Client: What is the target, and where does the binder sit?

Consultant: It is a YlbF family regulator from the PVC group of bacteria, possibly a single domain of the protein. The site is mostly helical and mixes hydrophobic with charged side chains. The structures and outcomes here are all computational, so each verdict rests on a prediction rather than an assay.

Client: The target sequence is: MNTASVDAVIMTKTLELCTTLVAQPGFSDIGGKIDTFMNDPSARALYDKVIEAQERLAAQQEQGQDISETDFAFFEAQRDNLMSNPVAFNFLEAQHAMHEIRENINKYVAKTFEIGRVPTEADFEGCGDSCESCGGH

The starting minibinder, 94 residues long, is: EEEYLERLKNLSPEDAEEMIELYEENPEEFEELIEEAIERYPDNPDVLLKIAKNMRRLAFVMIKQGEPPPPEFEKYELEFYRKYYEAKAKQAAQ

Each round makes a substitution in the template, the best design so far. Take Arg56His. In the binder's fourth helix, Arg56 forms salt bridges with target Glu76 and Asp80 and lies against the like-charged Arg79. Is the substitution a help, a hindrance or neither?

Consultant: Neither, by prediction, so the template stays. Histidine gives up both salt bridges but packs against and hydrogen-bonds to Arg79, which loses its bridge to binder Glu74. Relief of repulsion between the arginines may offset the losses.

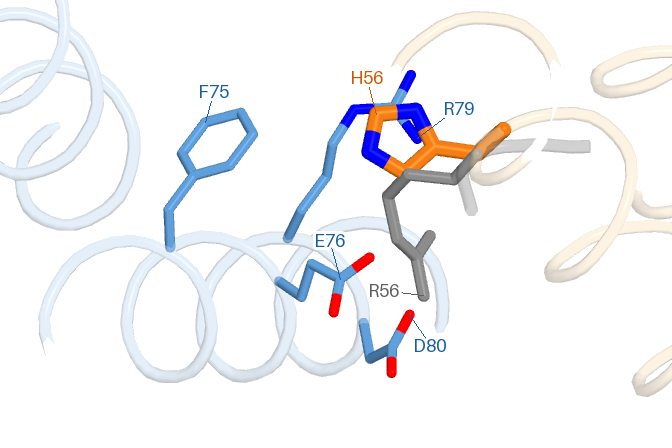
Arg56His near target Glu76, Arg79 and Asp80, with the old side chain gray, the new one orange and target residues blue. Only one of the repeated predictions is pictured each time, with dashes for its possible hydrogen bonds; the text goes by what most predictions agree on, which may be fewer bonds.

Client: Binder Arg82, in the fifth helix, rests on target Phe89 and forms a salt bridge with Glu93. Is Arg82Gln expected to increase affinity?

Consultant: No, a large decrease is expected. Glutamine still reaches Phe89 but, being shorter and neutral, loses Glu93, which is the likely cause. Elsewhere, binder Arg56 parts from Glu76, while Lys53 and Ile63 gain contacts with target Asp80 and Gln61, respectively.

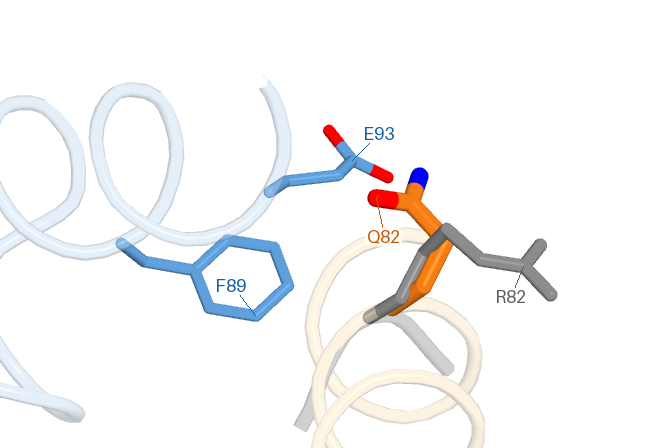
Arg82Gln beside target Phe89 and Glu93.

Client: Binder Glu72, early in the fifth helix, has no lasting contact with the target. Is Glu72Pro tolerated?

Consultant: Yes, with predicted affinity unchanged, so it is not adopted. Proline makes no steady contact either, and helices often accept it near their start. Binder Phe60 and Leu78 pick up packing on target Ile67 and Leu92, respectively, without evident benefit.

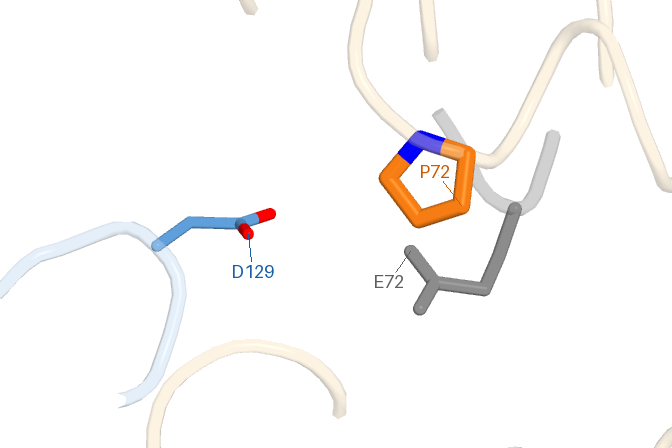
Glu72Pro with target Asp129.

Client: Back at binder Arg82, with its contacts to target Phe89 and Glu93, does Arg82Tyr favour or disfavour binding?

Consultant: It strongly disfavours binding in the model. Tyrosine only grazes those two residues, and binder Arg56 again loses its bridge to Glu76. Both neutral replacements fare badly, suggesting that this position needs a long, positive side chain to reach Glu93.

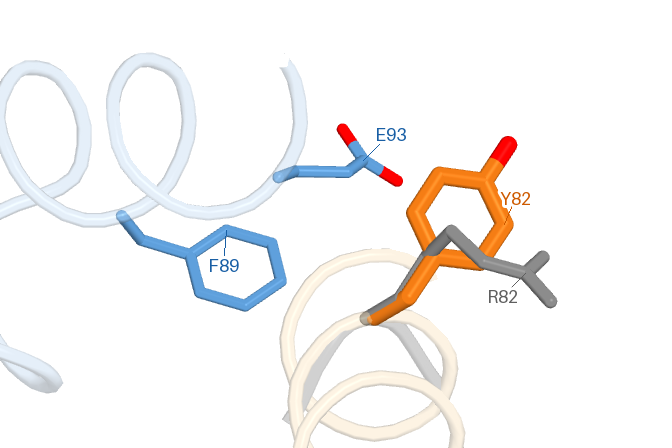
Arg82Tyr beside target Phe89 and Glu93.

Client: Binder Tyr81, in the same helix, lies against target Met83 and Phe89. Which way does Tyr81Glu shift affinity?

Consultant: Downward; predicted affinity drops. Glutamate touches the same two residues, but a charged group is probably a poor substitute for an aromatic ring on this hydrophobic patch. The bridge from binder Arg56 to Glu76 also goes.

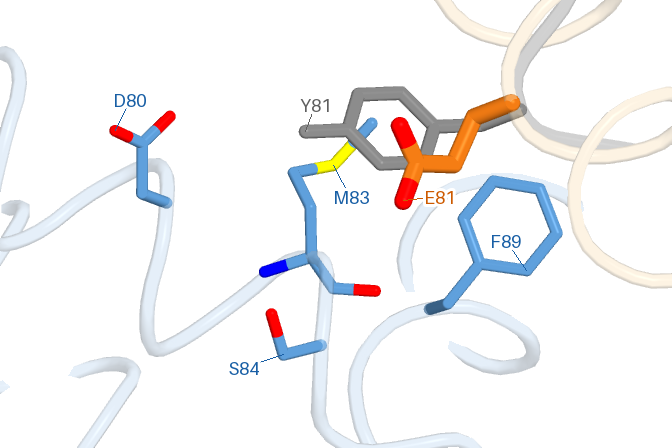
Tyr81Glu among target Asp80, Met83, Ser84 and Phe89.

Client: One helical turn earlier, binder Glu77 pairs with target Arg79 and packs against Met83. Is the Glu77Thr variant a poorer binder than the template?

Consultant: Yes, it is predicted to be much poorer. Threonine loses the salt bridge and only brushes Met83. Glutamate seems to do two jobs, offering its charge to the arginine and its carbon chain to the methionine, and a short, neutral side chain does neither well.

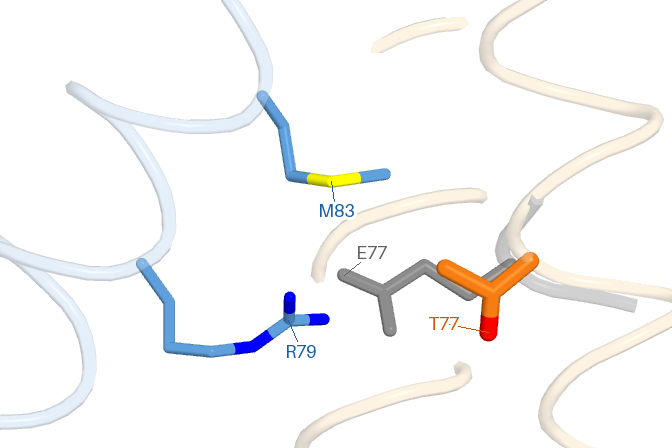
Glu77Thr beside target Arg79 and Met83.

Client: Binder Ile63, in the fourth helix, makes only glancing contact with target Gln61 and Ile67. What is your verdict on Ile63Phe?

Consultant: A help, according to the prediction, and it becomes the template. Phenylalanine packs against target Leu57, Ala58, Gln61 and Ile67, with a backbone hydrogen bond involving Gln61. The larger ring probably covers a mostly hydrophobic surface that isoleucine cannot reach. Elsewhere, binder Phe60 and Leu78 gain packing and Tyr81 hydrogen-bonds to Asp80, while Tyr85 loses its bond to the Ser84 backbone.

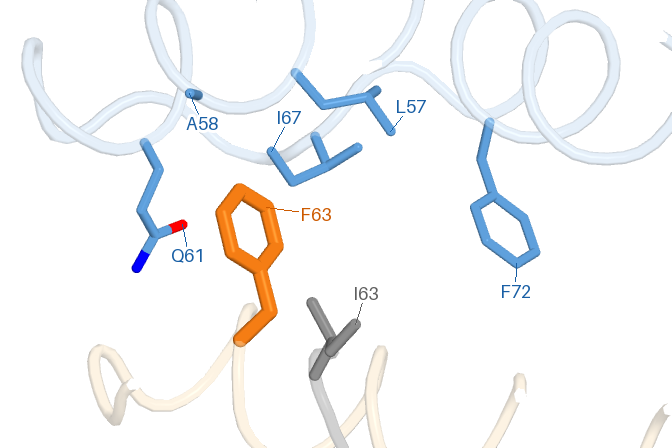
Ile63Phe among target Leu57, Ala58, Gln61, Ile67 and Phe72.

Client: In this template, binder Tyr85 of the fifth helix hydrogen-bonds to the backbone of target Met83 and leans on Phe89. Should Tyr85Leu increase affinity?

Consultant: Yes, an increase is expected, and the template now carries both Phe63 and Leu85. Leucine keeps the Phe89 packing but loses the hydrogen bond, and binder Tyr81 loses its bond to Asp80. The contacts alone do not explain the gain. Leucine's strong preference for helices may contribute.

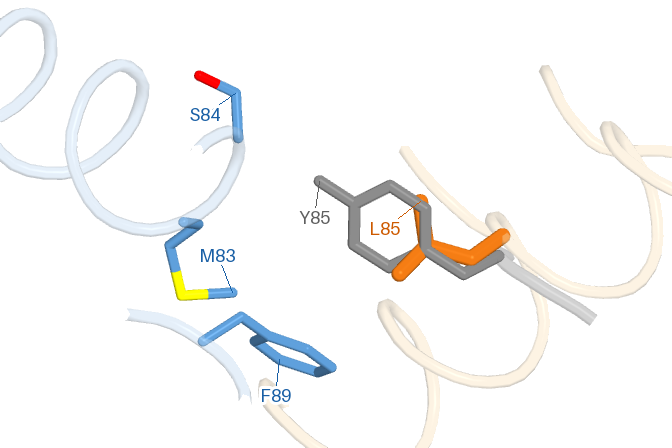
Tyr85Leu beside target Met83, Ser84 and Phe89.

Client: Binder Tyr81 still rests on target Met83 and Phe89. Is Tyr81Arg tolerated without loss of affinity?

Consultant: No, a large loss is predicted, even though arginine touches both residues and adds a salt bridge with target Asp80. With charges of either sign faring worse here, I infer that the patch prefers a neutral ring, and that an extra ion pair cannot make up for its removal.

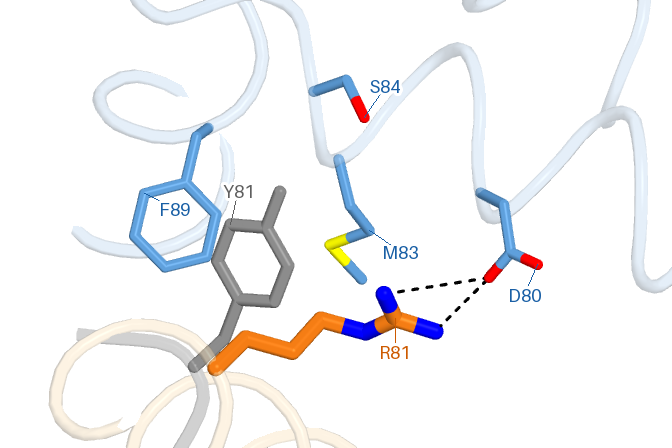
Tyr81Arg among target Asp80, Met83, Ser84 and Phe89.

Client: Binder Arg7, in the first helix, has no regular partner on the target. Comment on whether Arg7Met favours binding.

Consultant: It is computed to neither favour nor disfavour it, and the template is unchanged. Methionine also stays clear of the target, so the lost charge probably has no role in the interface.

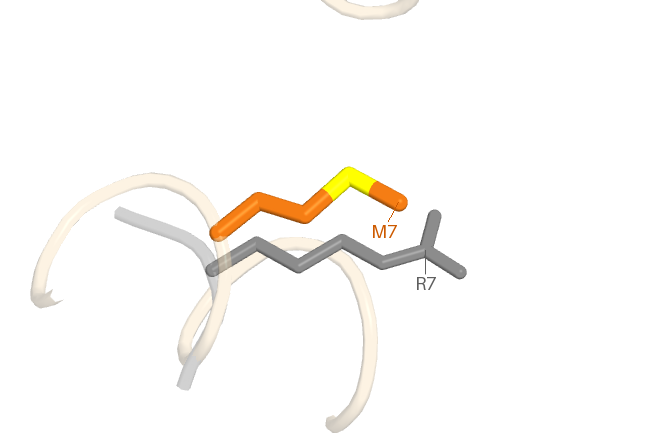
Arg7Met, with no target residue near enough to draw.

Client: Binder Pro71, at the start of the fifth helix, lightly touches target His96. In which direction does Pro71Val move affinity?

Consultant: Neither; affinity is likely unchanged, and proline stays. Valine skims target His96 and His99, apparently too lightly to add useful packing.

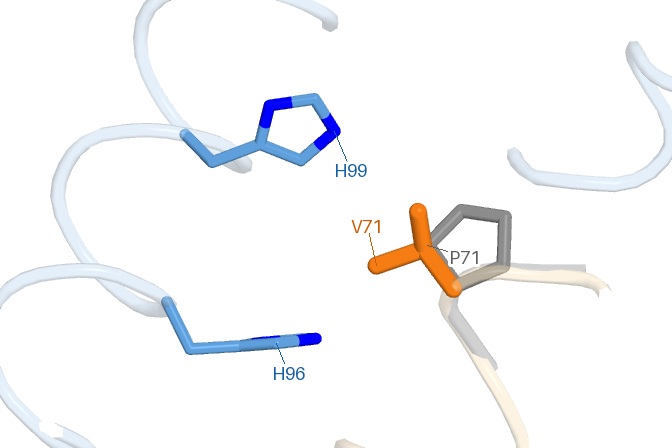
Pro71Val near target His96 and His99.

Client: Binder Ile51 is in the fourth helix, without a stable target contact. Does Ile51Leu make a poorer binder?

Consultant: No, an equivalent one is predicted, so the template stands. Leucine does not engage the target either, and exchanging these similar hydrophobic side chains presumably leaves the helix much as it is.

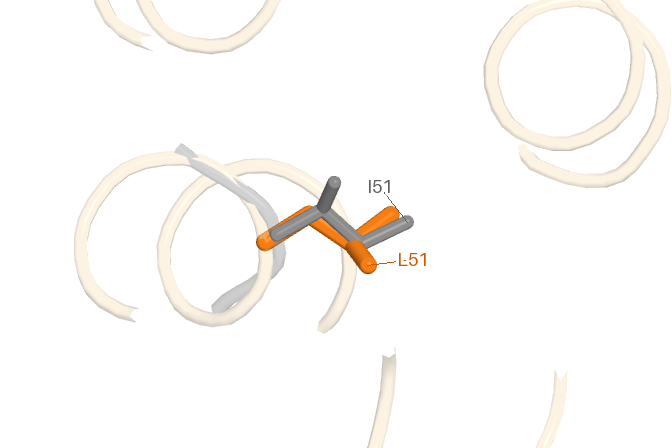
Ile51Leu, with no target residue in drawing range.

Client: Binder Met19, in the second helix, makes no persistent contact with the target. Does Met19Leu help or hinder?

Consultant: Neither, really, in the model, and it is not kept. Leucine preserves the hydrophobic character and likewise lies away from the interface.

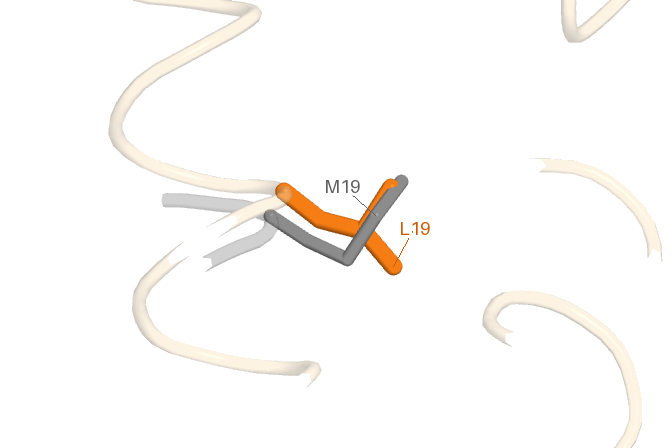
Met19Leu, with no target residue close enough to show.

Client: Binder Ser12 sits in a loop and holds no steady target contact. Would you expect Ser12Thr to raise affinity?

Consultant: No change is expected, so serine remains. Threonine keeps the hydroxyl, and its extra methyl group finds nothing on the target to pack against.

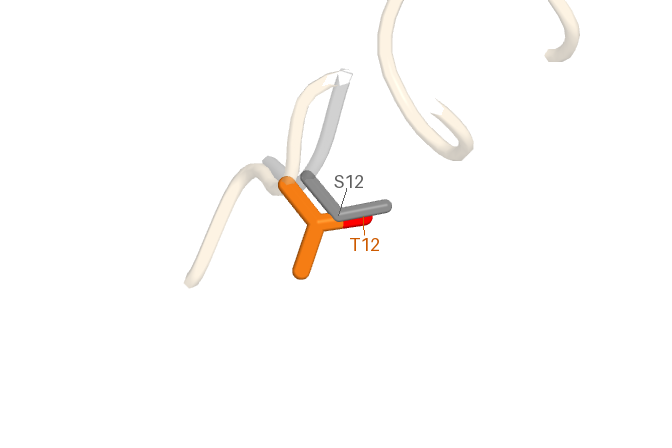
Ser12Thr, with no nearby target residue to display.

Client: Binder Pro68, in the loop between the fourth and fifth helices, has no consistent target partner. Is Pro68Glu tolerated?

Consultant: Yes, with no predicted change in affinity or replacement of the template. Glutamate finds no lasting partner, and the loop seems able to do without proline's rigidity.

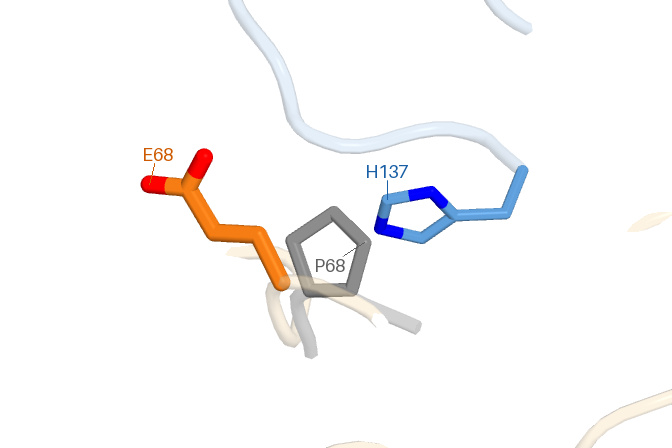
Pro68Glu with target His137.

Client: Binder Leu5, in the first helix, has no sustained contact with the target. Does Leu5Ile favour or disfavour binding?

Consultant: It is predicted to do neither, and leucine is retained. Isoleucine also sits away from the target, so its different branching probably goes unfelt at the interface.

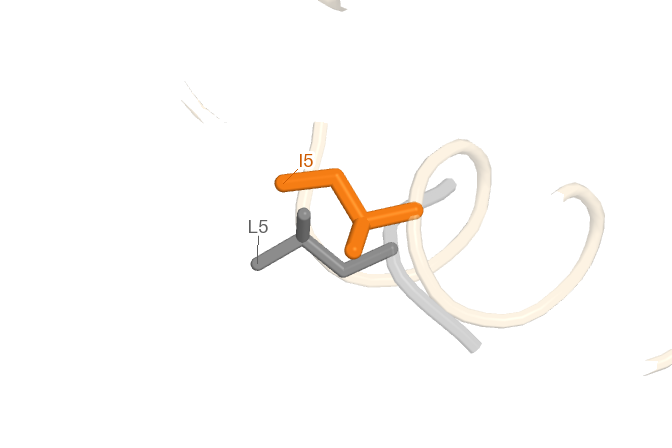
Leu5Ile, with no target residue close enough to appear.

Client: Which design is best overall?

Consultant: The one carrying Ile63Phe and Tyr85Leu. It is predicted to bind better than the start, with a confidently modelled interface. Its sequence is: EEEYLERLKNLSPEDAEEMIELYEENPEEFEELIEEAIERYPDNPDVLLKIAKNMRRLAFVMFKQGEPPPPEFEKYELEFYRKYLEAKAKQAAQ

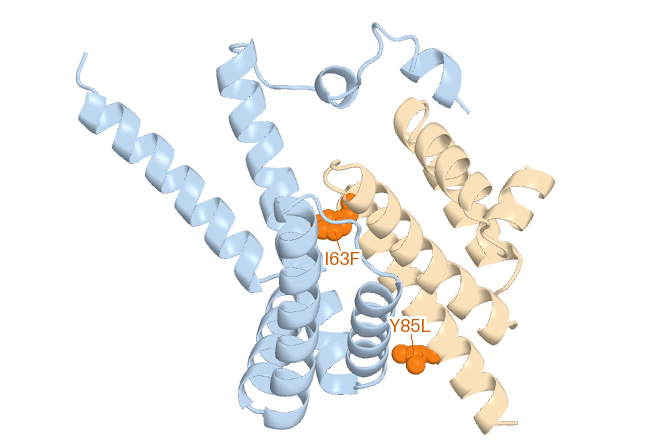
The final complex, with the target pale blue, the binder pale orange and the side chains that differ from the start as orange spheres.

Client: So what does this target want from a binder?

Consultant: The predictions favour two hydrophobic patches covered by the fourth and fifth helices, with salt bridges alongside. On one, binder position 63 benefits from a large aromatic side chain against target Leu57, Ala58, Gln61 and Ile67. On the other, around target Met83 and Phe89, the preference is for tyrosine at binder position 81 and leucine over tyrosine at 85. Binder Phe60 and Leu78 also pack on these patches, though neither is varied here.

Among the charges, the predictions favour keeping binder Glu77 opposite target Arg79 and binder Arg82 opposite target Glu93, whereas position 56 accepts histidine. They argue against a charge of either sign at 81 and against neutral replacements at 77 or 82, and they show no gain from the substitutions away from the interface.